# Shaping a nanobody against the bacterial protein YoeB

The target is a putative mRNA interferase, YoeB, from a family of bacterial toxins that cleave messenger RNA.

Target sequence: MMIETDKESEEYTFEYTKKYASDIVLHKKSGQKKLLDKIASFLEELSQHPITGTGQVEPLKGYSERNVYSRRIDKKHRLIYEVFEDKKRVALLSAYGHYDE

Starting nanobody, numbered sequentially rather than by an antibody scheme: QVQLVESGGGSVQAGGSLRLSCAASGQTFNIQSVGWFRQAPGKEREGVAALLVVNGRTYYADSVKGRFTVSLDNAKNTVYLQMNSLKPEDTALYYCAAGRSVRARYGRPSDFDYWGQGTQVTVSA

Co-folded model of the target and the binder:
């Protein structure tokens, strides 16, 4: 909606990895419209507040000093991303499957 | 690294239709927002329509809602703007834009990283 005004002047920028991009293609091919809408809403939140919000945000262990988080897309799938606070950047790492896979 | 080339502009009478095209080339896998802006002489550039690539959601300025439709053909890397029921006040230079931001709904030029050269649309009474 073009009439909606957002006063925030800074936002996080995204880095789209090849893994994330291929995961999105898989969801599109499977006709996962609701899932894609959920991902879109997560990306909007990530652009403003990457470590708070919907989807049961959790920091992921096993990434040493990296600030990697997950958000629950649905029972099967998680959005995995890394936050670079000093650069106001979020790298989208994957959007298919979950930790045990 | 992304090139955008608009086409389809021209002159029409009020009430007519035009379809603008924007062919994208280069490293397009990072593009998450595509859209159209316009600038009339003596006015600021304004957002007309935008599309969020991840889910296909579209957003429109109030002045064009119901008359214009933005769409994306992923196979051709081409963005379209279908403009129906055109009015003289739609006369402007129309620009295709693309960006890595997911904040297309705000119609802000700063959310778009790549721009075309523009295509003129002229609507006569």

The site on YoeB combines a strand carrying F14 and Y16 with a helical surface that includes I24, K28, L36, D37, A40, L43 and S47. A loop adds the acidic E11. The nanobody meets this site with its three binding loops, CDR1, CDR2 and CDR3.

All structures and binding outcomes here are computed predictions, untested by experiment. Each round alters the best design so far, called the reference.

## Round 1: V53W + N55R + R105K

In the binder's CDR2, the V53 backbone hydrogen-bonds to target K28, while N55 rests against target L36 and A40 and hydrogen-bonds to D37. In CDR3, R105 forms a salt bridge with target E44.

With these substitutions, predicted binding goes down sharply, and the starting design stays the reference. The variant cannot be placed reliably on the target. Bulkier side chains may crowd CDR2, but no single substitution can be blamed.

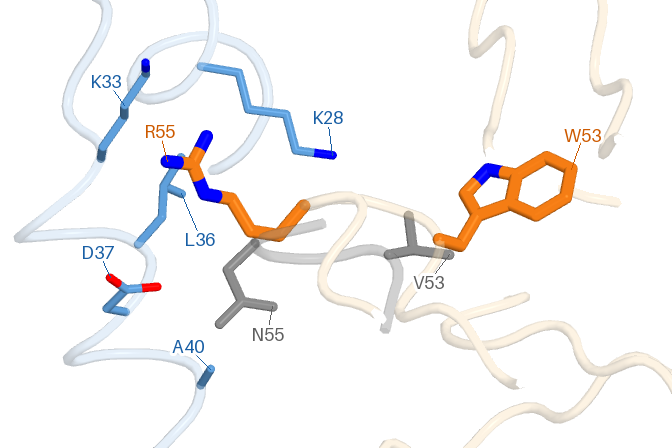
N55R and V53W laid onto the earlier pose, with old side chains in gray, new ones in orange, and target residues including K28, L36 and D37 in blue. These views use one predicted model apiece and draw its polar contacts as dashes; some don't hold up in repeat predictions, and the text doesn't count them.

## Round 2: Y106R

Binder Y106, in CDR3, lies against target E4. Y106R is expected to raise affinity for the target, and the variant becomes the reference.

The arginine forms a salt bridge with target E11, and binder R103 gains one with target E44. A positive side chain probably suits these acidic surroundings better than a neutral ring does.

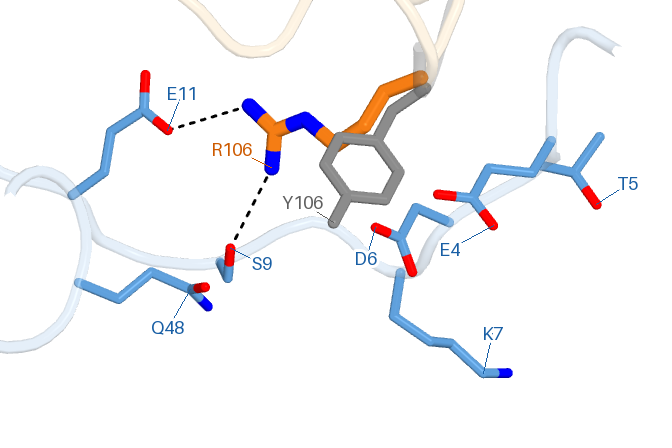
Y106R with target residues including E4, D6 and E11.

## Round 3: R100H + V102P + G107I

These positions all belong to CDR3. The R100 backbone hydrogen-bonds to target Y16, V102 nestles against target F14 and L43, and G107 has no lasting target contact. The calculations suggest better binding, so all three substitutions enter the reference.

H100 and P102 keep those contacts, and I107 still has no steady partner, but the pose shifts. Binder R103 leaves target E44 to touch S47 and hydrogen-bond to the Y12 backbone, while binder R108 takes over from R106 in pairing with target E11. The loop may sit more favorably, though this round cannot say which substitution is responsible.

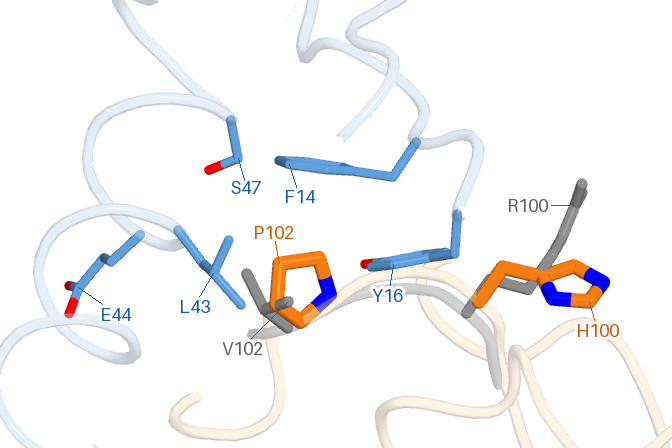
V102P and R100H with target residues including F14, Y16 and L43.

## Round 4: F29K + N55D + D111Q

F29 in CDR1 leans on target K18, N55 in CDR2 contacts target L36, A40 and D37, and D111 in CDR3 sits near the like charge of target E11. Once these substitutions are made, the nanobody is predicted to bind far more loosely. The reference stands.

No dependable pose emerges. Lysine beside target K18 and aspartate beside target D37 could each be repelled, outweighing any relief from neutralizing binder D111, but their effects cannot be separated.

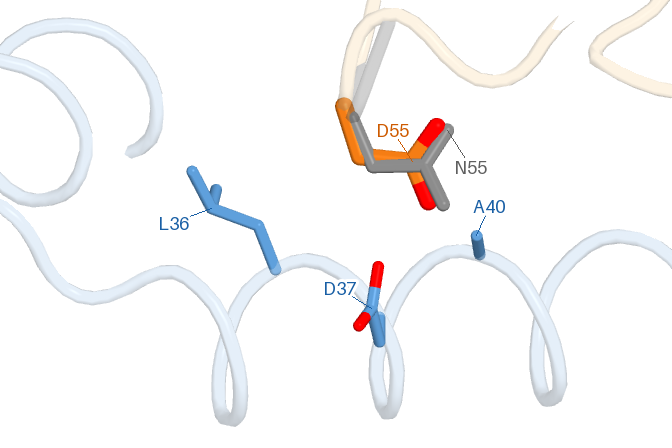
N55D laid onto the earlier pose, beside target L36, D37 and A40.

## Round 5: V54A

V54 in CDR2 makes hydrophobic contact with target I24 and A40. The V54A variant's modelled grip is much looser than before, so valine stays.

The binding position becomes uncertain with the loss of just two methyl groups. Valine probably fills a space on the target's helical face that alanine is too small to occupy.

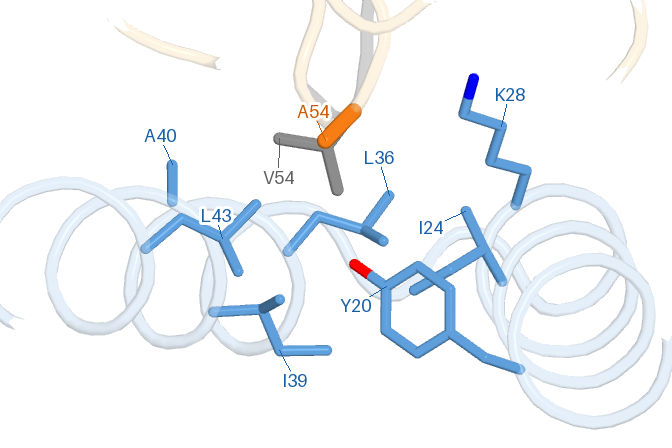
V54A laid onto the earlier pose, among target residues including I24, I39, A40 and L43.

## Round 6: L52F

L52 in CDR2 only grazes target A40. The computed result for L52F is much weaker binding, and the substitution is dropped.

Phenylalanine does press against target A40, but the pose moves: binder R106 regains its salt bridge to target E11, and binder R103 loses its hydrogen bond to target Y12. The leucine's particular shape may support CDR2 in a way that extra contact cannot replace.

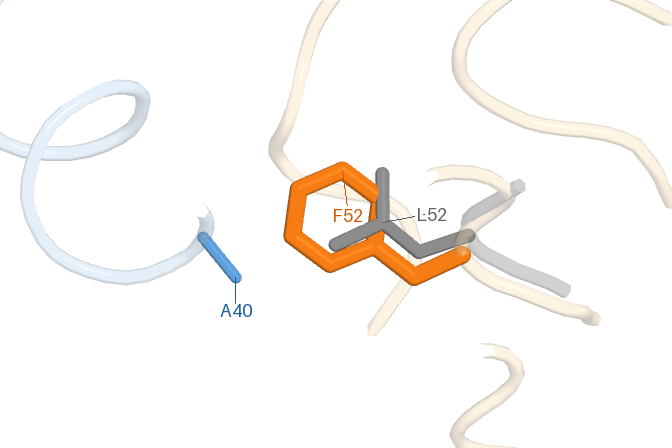
L52F beside target A40.

## Round 7: P102V

Binder P102 sits against target F14 and L43, and this substitution restores the original valine. Predicted binding stays about where it was, and the reference keeps proline.

Valine covers the same target residues. Elsewhere, binder F29 reaches target A21 and binder S101 hydrogen-bonds to target E11, while the links from R103 to target Y12 and S47, and from R108 to target E11, disappear. Either compact nonpolar residue seems to fit, suggesting that the gain in round 3 owes more to R100H, G107I or both.

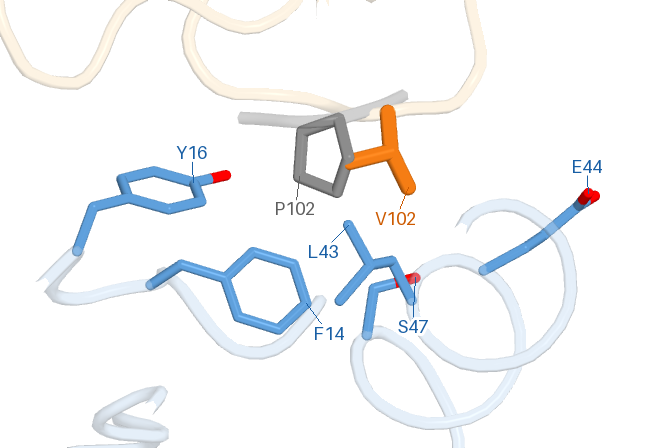
P102V with target residues including F14, Y16 and L43.

## Round 8: Q32I

Q32 in CDR1 rests against target Y16. Q32I is expected to lower affinity substantially, leaving the reference unchanged.

Isoleucine touches target F14 as well as Y16, and binder P102 reaches target S47. However, binder H100 loses its backbone hydrogen bond to target Y16, and R103 lets go of target Y12 and S47. A branched side chain here may keep CDR3 from seating properly.

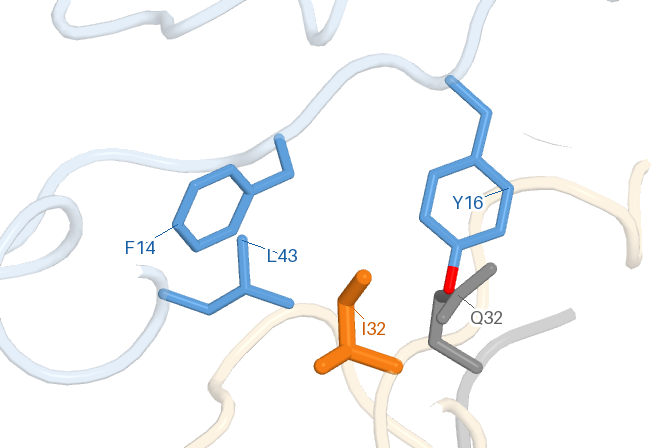
Q32I with target F14, Y16 and L43.

## Round 9: R108Y

R108 in CDR3 forms a salt bridge with target E11. Modelling R108Y suggests poorer binding, so arginine is retained.

Tyrosine finds no stable partner on the target, and binder R103 loses its contacts with target Y12 and S47. The charge pair probably helps hold this end of the loop in place.

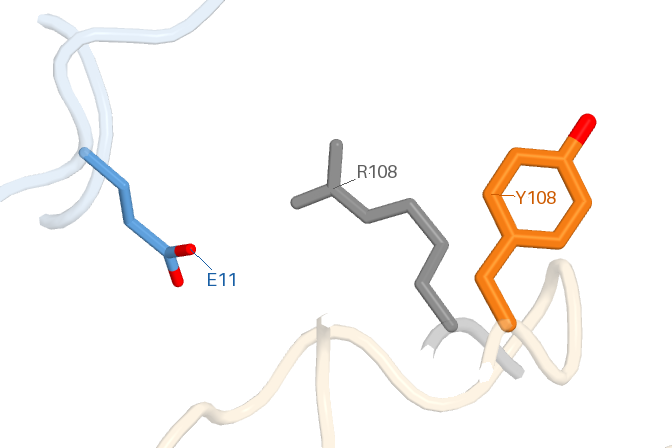
R108Y beside target E11.

## Round 10: L52I

Binder L52, at the fringe of target A40, is exchanged for its isomer. With L52I in place, the nanobody is predicted to bind much more loosely, and leucine remains.

Isoleucine makes no steady target contact. Binder R103 trades its Y12 bond and S47 packing on the target for a hydrogen bond to S47, and R108 parts from target E11. The local contacts do little to explain so large a drop. Since phenylalanine also fares badly, leucine's shape may matter within the nanobody itself.

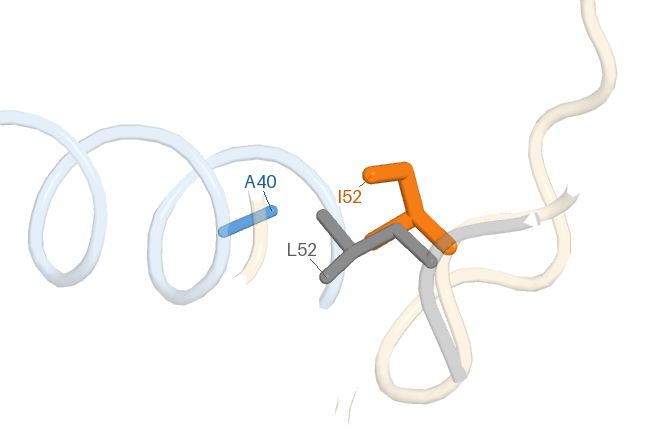
L52I beside target A40.

## Round 11: Q32G

This substitution removes the side chain of binder Q32, which lies against target Y16. The Q32G variant's predicted grip is tighter than before, and it becomes the reference.

Glycine hardly reaches target Y16, but binder F29 now packs against that residue in place of N30, and binder V54 gains contact with target L43. Removing bulk seems to let other hydrophobic groups settle onto the target.

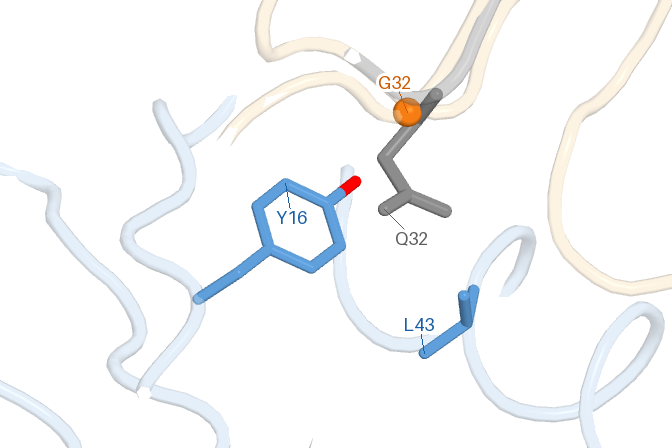
Q32G with target Y16 and L43.

## Round 12: V54L + N55S + P102S

Binder V54 now contacts target I39, A40 and L43. Its neighbor N55 touches target L36 and hydrogen-bonds to D37, while binder P102 covers target F14 and L43. Computed binding for this combination is far weaker, and none of it is kept.

The model offers no trustworthy pose. Leucine might overfill the valine's space, and the serines might give up a hydrogen bond and hydrophobic cover, but each one's share is unknown.

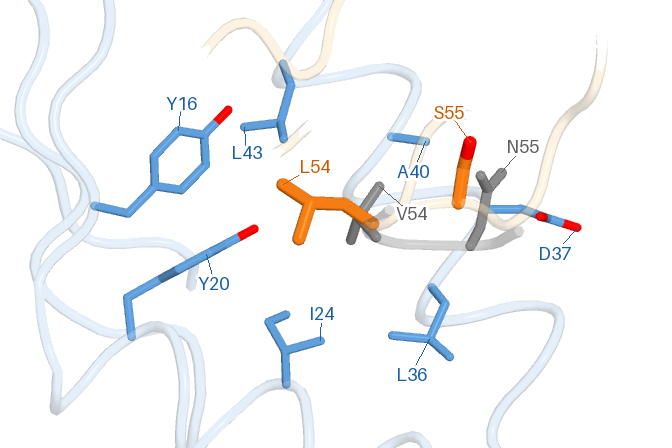
V54L and N55S laid onto the earlier pose, near target residues including L36, D37, A40 and L43.

## Round 13: G32L

Binder G32 makes only glancing contact with target Y16. With G32L, predicted binding falls steeply, so glycine stays.

Leucine reaches target F14, Y16 and L43, but its neighbors pay for this. Binder N30 touches target Y16 yet loses its hydrogen bond to that backbone, F29 leaves target T17, and V54 leaves target I39. Like isoleucine, leucine probably acts as a wedge, gaining contacts of its own while disturbing the wider fit.

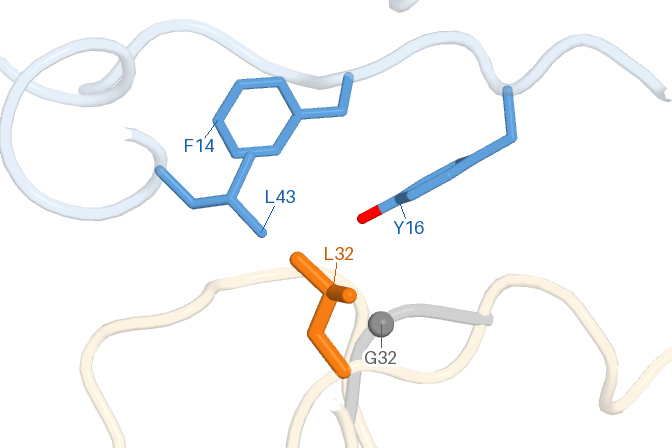
G32L with target F14, Y16 and L43.

## Round 14: G32R

The same binder glycine, just brushing target Y16, becomes a long, positively charged residue. G32R is expected to lower affinity greatly, and the reference holds.

No reliable complex is available to inspect. Crowding is again a plausible cause, perhaps compounded by burying a charge beside nonpolar target residues.

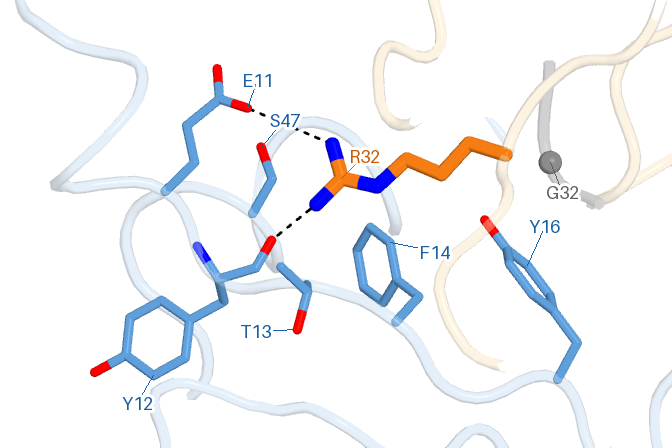
G32R with target residues including E11, F14 and Y16.

## Round 15: P102V

Binder P102, still against target F14 and L43, is changed to valine, this time with G32 present. The calculations suggest essentially unchanged binding, and proline is carried forward.

Valine meets the same target residues, and no contacts change elsewhere. This supports the idea that the patch accepts either small hydrophobic side chain.

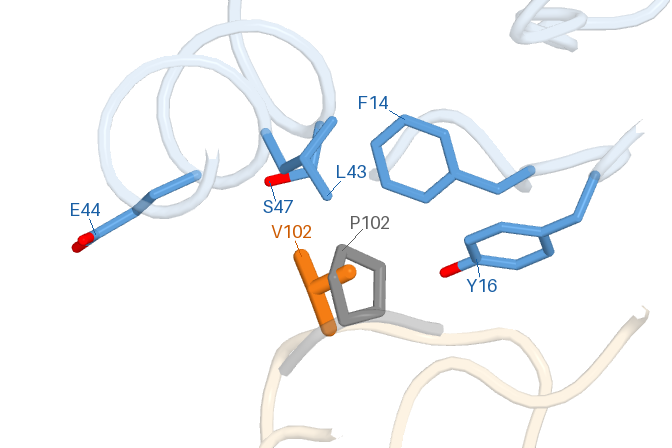
P102V with target residues including F14, L43 and S47.

## Round 16: R103Q

R103 in CDR3 lies along target E11 and forms a salt bridge with it. Once glutamine takes its place, the nanobody is predicted to bind about as before, and the reference keeps arginine.

Q103 hydrogen-bonds to target S47 instead. That bond may offset the lost salt bridge, particularly as binder R108 still pairs with target E11.

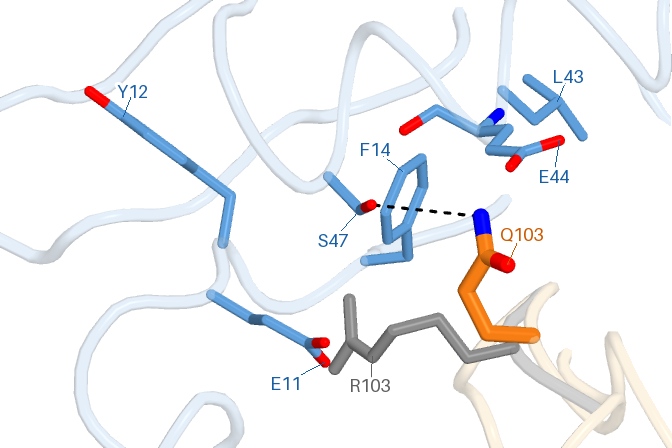
R103Q with target residues including E11, E44 and S47.

## The final design

The best design is the reference from round 11, carrying Q32G + R100H + V102P + Y106R + G107I. Its predicted binding is far better than that of the starting nanobody, and its interface is modelled with confidence.

Final sequence: QVQLVESGGGSVQAGGSLRLSCAASGQTFNIGSVGWFRQAPGKEREGVAALLVVNGRTYYADSVKGRFTVSLDNAKNTVYLQMNSLKPEDTALYYCAAGHSPRARRIRPSDFDYWGQGTQVTVSA

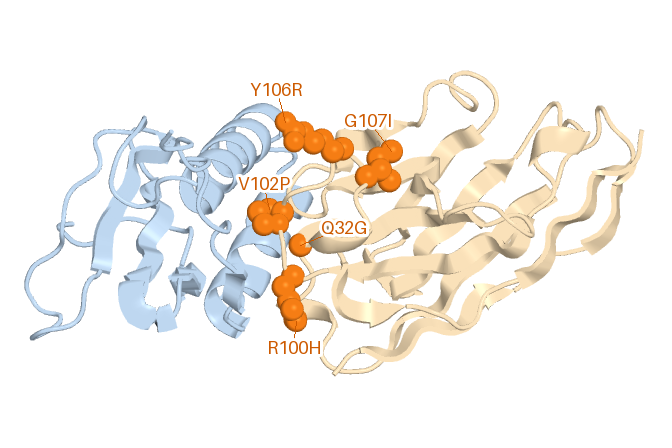
The whole final complex, with the target in pale blue, the binder in pale orange, and side chains that differ from the start as orange spheres.

## What YoeB wants from a binder

On the target's hydrophobic surface, the predictions favor compact nonpolar side chains: valine at binder position 54 against target I39, A40 and L43, and proline or valine at binder position 102 against target F14 and L43. Hydrogen bonds from the binder's V53 backbone to target K28, and from N55 to target D37, border this patch. Keeping N55 looks prudent, although it is only ever changed alongside other residues.

Along the target strand, the predictions favor glycine at binder position 32. It appears to leave room for binder F29 to lie across target Y16, T17 and K18, and for binder N30 and H100 to hydrogen-bond with Y16. Near target E11, they favor positive charge in CDR3: arginine does better than tyrosine at binder positions 106 and 108, while position 103 also accepts glutamine.

The binder changes to avoid, according to these predictions, are adding bulk at position 32, shrinking V54, removing the charge at 108, and replacing L52 with phenylalanine or isoleucine. A side chain that touches more of YoeB can still lower predicted affinity, so each substitution is best judged by what happens across the whole interface.